# Nanobody variants against a bacterial response regulatory domain-containing protein

Target, a response regulatory domain-containing protein: MPYKILLIDDDPFIVEMYVLKFKDEHFTIEVASNGEDGVKKAKSFAPDVILLDVVMPGIDGFQTLELLRKEGNARKIIMLTNLGQKEDVERGMKLGADDYIVKAHFTPSEVVAKVRSVLGIT

Starting nanobody, numbered sequentially along its chain: EVQLVESGGGLVQPGRSLTLSCAASGFTVSTSLTGWYRQAPGKQRELVAAIEGDSTMYADSVKGRFTISRDNAKNSIYLQMNSLRPEDTALYYCARFIFGFRGSSVVWGQGTQVTVSS

All structures and binding effects described here are computed, and none has been measured.

## CDR3 and CDR2 against the target's helices

Is F97L, in the binder's CDR3, an upgrade on the starting design?

Prediction: No, more of a sidegrade. Binder Phe97 rests against target Met17, which leucine only grazes. Elsewhere, binder Lys63 gains a salt bridge to target Asp24, while binder Met57 and Phe99 lose contact with target Asp24 and Pro108, respectively. These changes may offset one another. The starting design remains the template, the best design so far, on which each mutation is made.

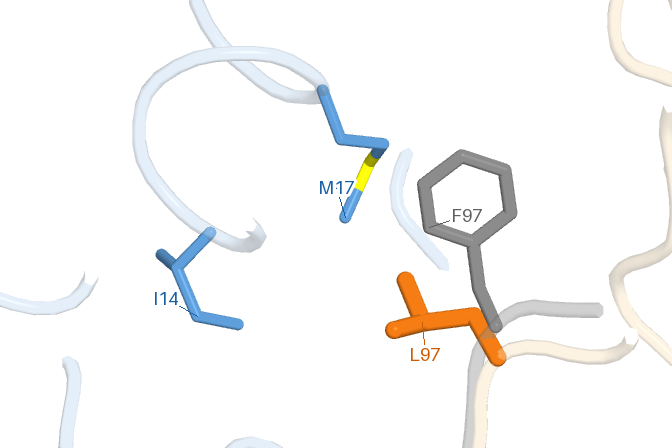
F97L near target Ile14 and Met17, with the old side chain in gray, the new one in orange and target residues in blue. Each close-up shows one of several predicted models, with close polar atoms joined by dashes; some don't hold up in repeat predictions, and the text doesn't count them.

After E52L in CDR2, how well does the nanobody bind?

Prediction: Probably less well than before. Binder Glu52 forms a salt bridge with target Lys21 and hydrogen bonds with target Thr107 and Ser109. Leucine's side chain can do neither, which likely explains the decline, although the variant has no reliable modelled pose. The template keeps Glu52.

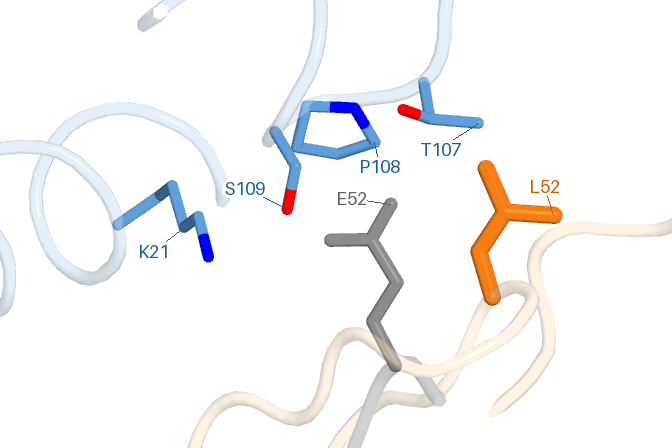
E52L with target Lys21, Thr107, Pro108 and Ser109.

How does binding shift, if at all, with F97A?

Prediction: It shifts downward. Alanine removes the ring that lies against target Met17, and the variant cannot be placed on the target with confidence. Since leucine is tolerated, this position seems to need nonpolar bulk, though not necessarily a ring. Phe97 stays.

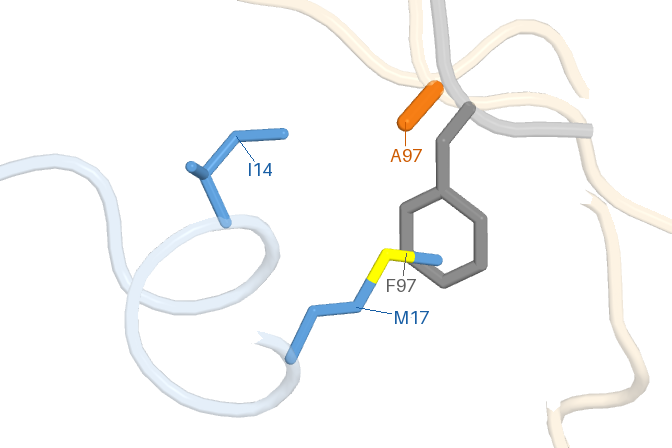
F97A beside target Ile14 and Met17.

## CDR1 and the middle of CDR3

Does T28D in CDR1 improve complementarity with the target?

Prediction: No, binding is essentially unchanged. Neither threonine nor aspartate makes a lasting contact here, so the added charge probably has little to act on. A new hydrogen bond between binder Ser104 and target Asn82 brings no clear benefit, and the mutation is dropped.

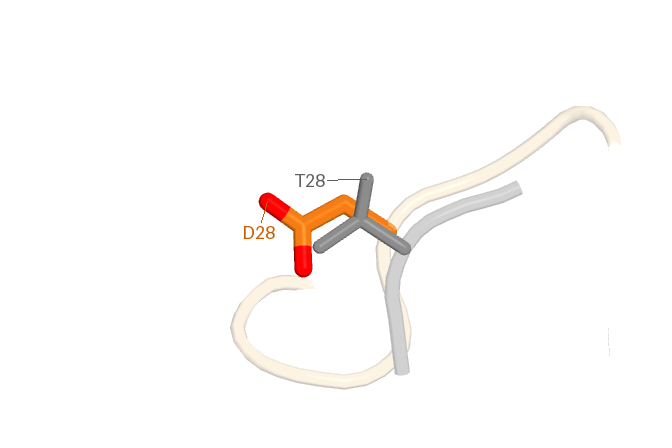
T28D, with no target residue near enough to draw.

Is S104D in CDR3 an upgrade?

Prediction: Yes, an upgrade. Binder Ser104 lies against target Ile14, whereas the aspartate has no consistent partner. Its neighbor Ser105 takes over the Ile14 contact and hydrogen bonds to target Asp11, while binder Met57 loses target Asp24. The benefit may be indirect, through a resettling of the loop. Asp104 joins the template.

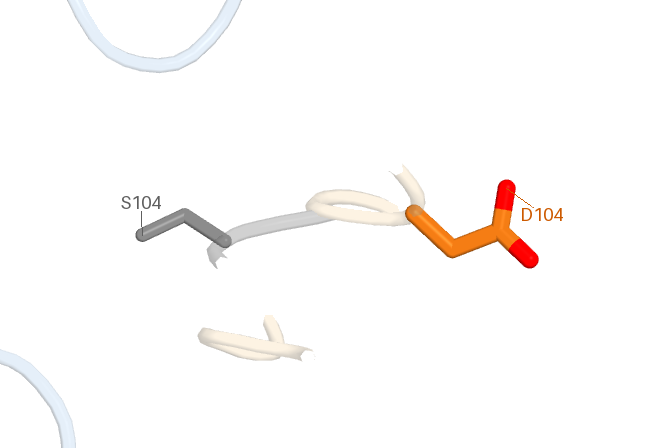
S104D, with the old binder laid onto the new pose.

With G100S added in CDR3, how well does the binder hold?

Prediction: Probably about as well as before. Glycine and serine both hydrogen bond to target Asn82 through the backbone, which needs no side chain. Binder Asp104 gains contacts with target Ile14 and Asn82 but nears the negative target Asp9, while binder Ser105 releases Asp11 and Ile14. The exchange appears even, and Gly100 stays.

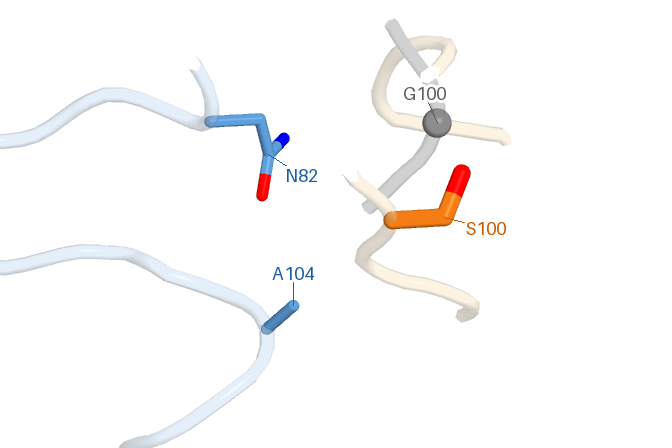
G100S with target Asn82 and Ala104.

Does binding move either way with F101Q in CDR3?

Prediction: It hardly shifts. Both phenylalanine and glutamine merely brush target Asn82, and no other contacts change. The ring seems to contribute little in this pose, and the template is unchanged.

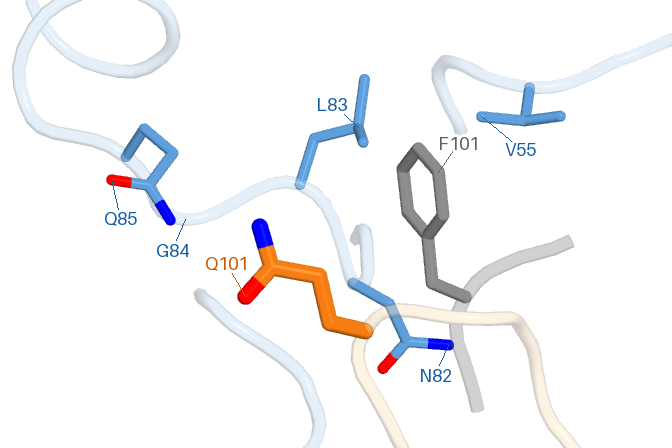
F101Q near target Val55, Asn82, Leu83, Gly84 and Gln85.

Does L33V in CDR1 improve the fit at the interface?

Prediction: Yes, binding improves. Binder Leu33 touches target Met17 and Pro108, while the shorter valine keeps only Pro108 in this model. Binder Met57 regains target Asp24, although binder Ser105 loses its contacts and Asp104 approaches the like charges of target Asp9 and Asp11. A compact nonpolar side chain may let the surfaces settle together more easily. Val33 is carried forward.

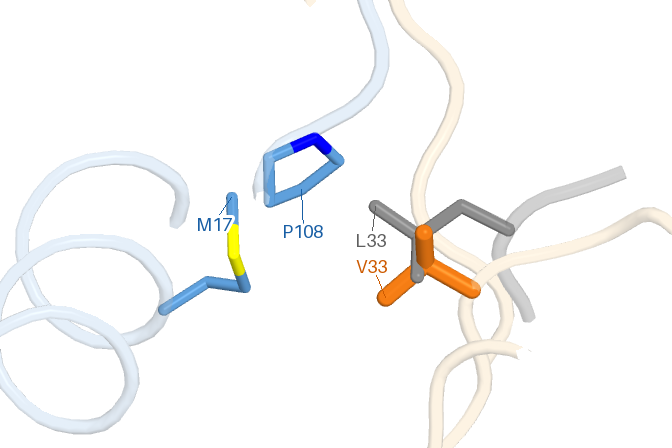
L33V beside target Met17 and Pro108.

## The CDR2 loop

Is E52N an upgrade?

Prediction: No, a large downgrade. In this template, binder Glu52 pairs with target Lys21, lies against Pro108 and Ser109, and hydrogen bonds to Thr107 and Ser109, including the latter's backbone. The variant yields no trustworthy pose. Asparagine is polar but shorter and neutral, which suggests that the site needs charge, reach or both. Glu52 stays.

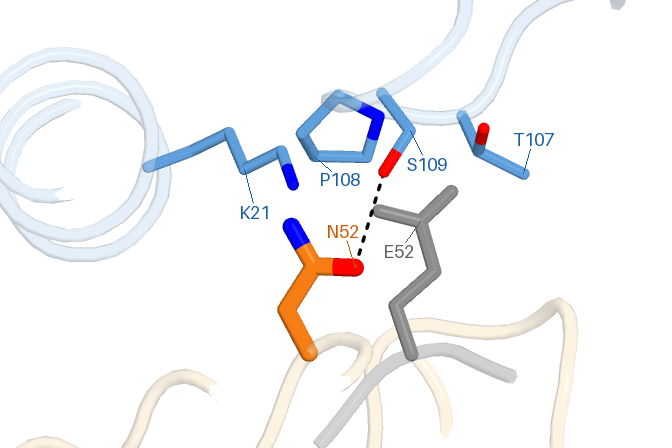
E52N with target Lys21, Thr107, Pro108 and Ser109.

After T56L, how well does the nanobody bind?

Prediction: Probably better than before. Threonine and leucine alike only skim target Asp24, so the local contacts do not explain the gain. Over in CDR3, binder Val106 now meets target Ile14, which may help. Leu56 enters the template.

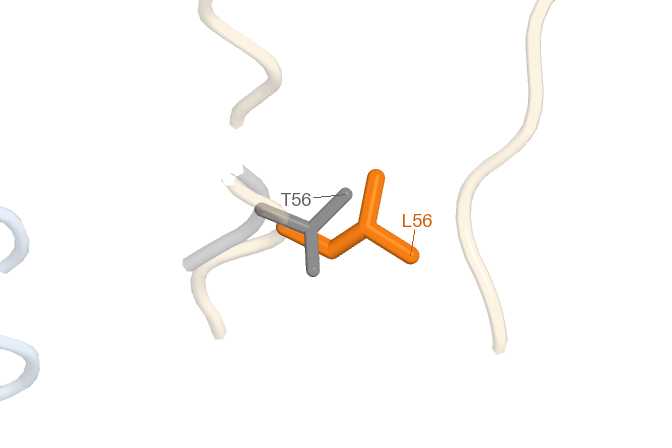
T56L, with no target residue close enough to show.

How does binding shift, if at all, when E52N is made alongside Leu56?

Prediction: It shifts sharply downward. The mutation again removes the carboxylate that pairs with target Lys21 and hydrogen bonds to target Ser109, and again the pose is uncertain. Leu56 apparently cannot make up for that loss, so the template keeps Glu52.

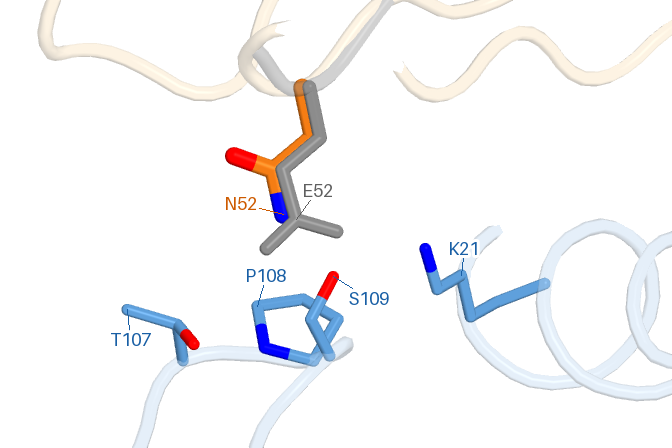
The E52N variant laid onto the earlier design's pose, with target Lys21, Thr107, Pro108 and Ser109.

## Nonpolar side chains of CDR3 and CDR1

Does F101D improve complementarity with the target?

Prediction: No, binding is about the same. Binder Phe101 now lies on target Val102, Ala104 and His105, whereas aspartate only grazes Asn82. Binder Asp104 leaves target Ile14 and Asn82 and escapes the like charge of Asp9, while binder Ser105 picks up Asp11 and Ile14. With glutamine also tolerated earlier, the ring appears dispensable. The mutation is not kept.

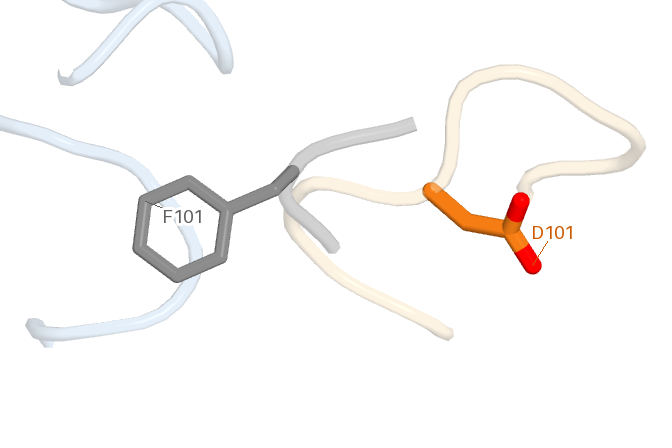
F101D, with the old binder laid onto the new pose.

Is F99L in CDR3 an upgrade?

Prediction: No, a downgrade. Binder Phe99 spans target Ile14, Met17, Tyr18, Lys103 and Pro108, but leucine reaches only Ile14 and Pro108. Binder Phe101 also loses target Ala104 and His105. Binder Ser105 gains a hydrogen bond to target Asp11, and binder Asp104 moves away from target Asp9, but these seem unable to replace the broad coverage of the Phe99 ring. Phe99 stays.

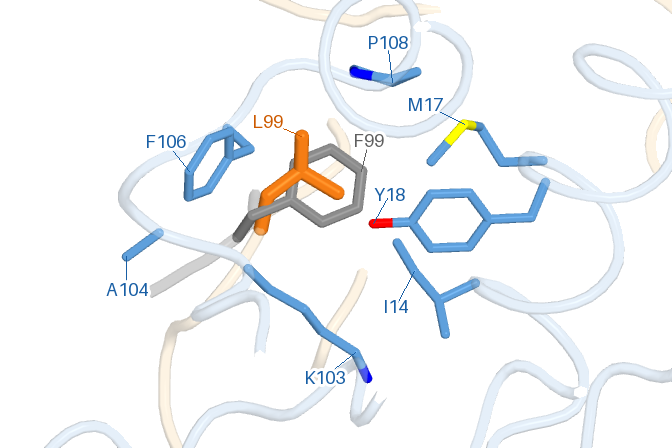
F99L among target Ile14, Met17, Tyr18, Lys103 and Pro108.

After V33W, how well does this binder bind?

Prediction: Probably far less well than before. In this template, binder Val33 touches both target Met17 and Pro108, and tryptophan does too. However, binder Phe99 loses Met17, and binder Phe101 loses target Ala104 and His105. The large indole plausibly crowds CDR3, in keeping with valine's advantage over leucine. Val33 is retained.

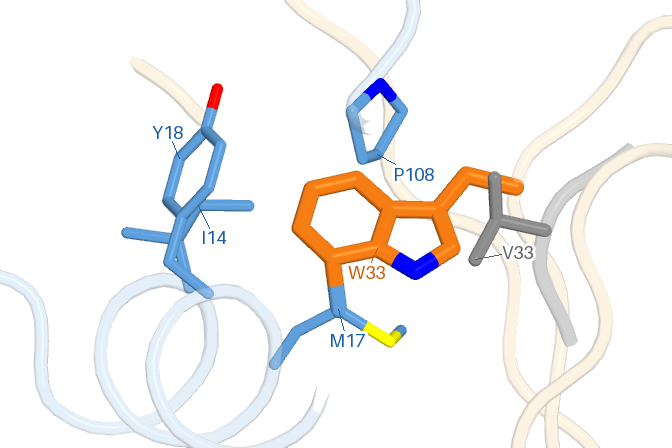
V33W with target Ile14, Met17, Tyr18 and Pro108.

## CDR2 near target Lys21 and Asp24

What shift in binding, if any, comes with S55D?

Prediction: Essentially none. The hydrogen bond from binder Ser55 to target Lys21 becomes a salt bridge, but the aspartate also sits near target Asp24 and Glu25, so attraction and repulsion may cancel. Binder Gly100 and Val106 also lose target Asn82 and Ile14, respectively. Ser55 stays.

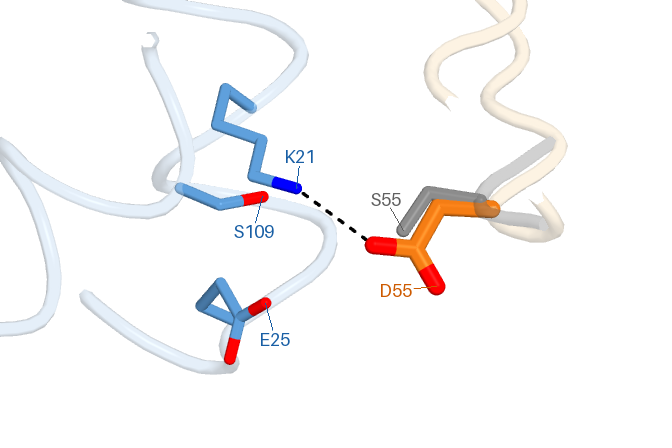
S55D near target Lys21, Glu25 and Ser109.

Does L56P improve the fit with the target?

Prediction: No, binding is about unchanged. Proline, like leucine, makes only glancing contact with target Asp24. Binder Ser55 loses its hydrogen bond to target Lys21 at little apparent cost. The template keeps Leu56.

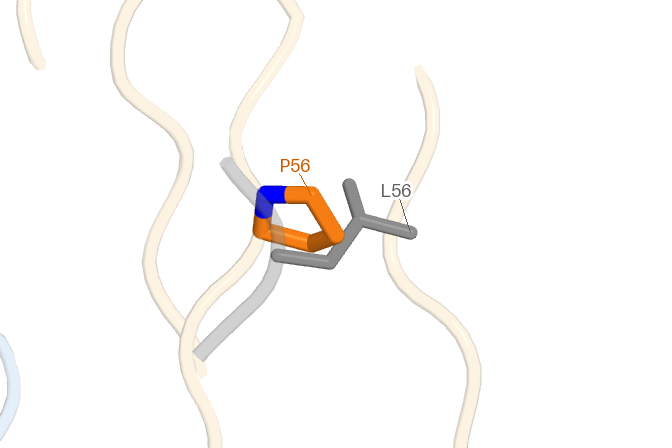
L56P, with no target residue within drawing range.

## The whole interface

The best design overall carries L33V, T56L and S104D. It is predicted to bind far better than the start, with moderate confidence in its modelled interface.

Final sequence: EVQLVESGGGLVQPGRSLTLSCAASGFTVSTSVTGWYRQAPGKQRELVAAIEGDSLMYADSVKGRFTISRDNAKNSIYLQMNSLRPEDTALYYCARFIFGFRGDSVVWGQGTQVTVSS

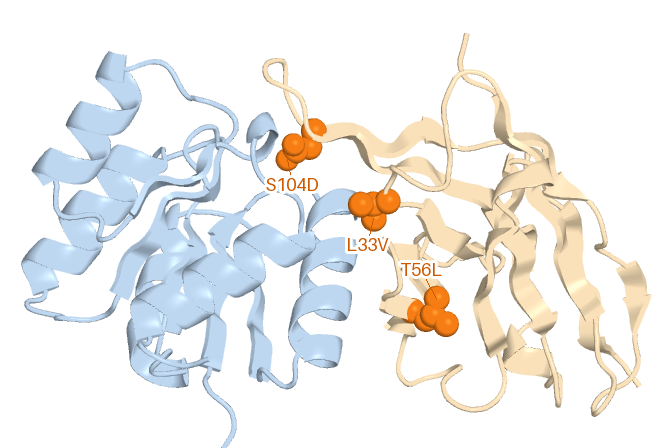
The final complex, with the target in pale blue, the binder in pale orange and the side chains changed by L33V, T56L and S104D as orange spheres.

## What this target wants from a binder

The predictions favor well-sized nonpolar side chains over target Ile14, Met17 and Pro108: a broad ring at binder position 99, phenylalanine or leucine at 97, and a compact valine at 33. In the modelled framework, binder Tyr37 and Trp108 cover target Phe13, and binder Leu47 meets target Glu16, Met17 and Leu20. In CDR2, Met57 lies on target Leu20, Lys21 and Asp24. No variant tests these supporting positions.

The main polar anchor appears to be binder Glu52, whose long acidic side chain links target Lys21 and Ser109. Binder Asp104 and Leu56 are also favored, for less clear reasons. In the final model, Asp104 pairs with target Lys103 and hydrogen bonds to Asn82, despite lying near Asp9 and Asp11. Binder positions 28, 55, 100 and 101 accept the mutations tried without gaining from them.

The predictions argue against replacing Glu52 with leucine or asparagine, shrinking Phe97 to alanine or Phe99 to leucine, and putting a side chain as large as tryptophan at position 33.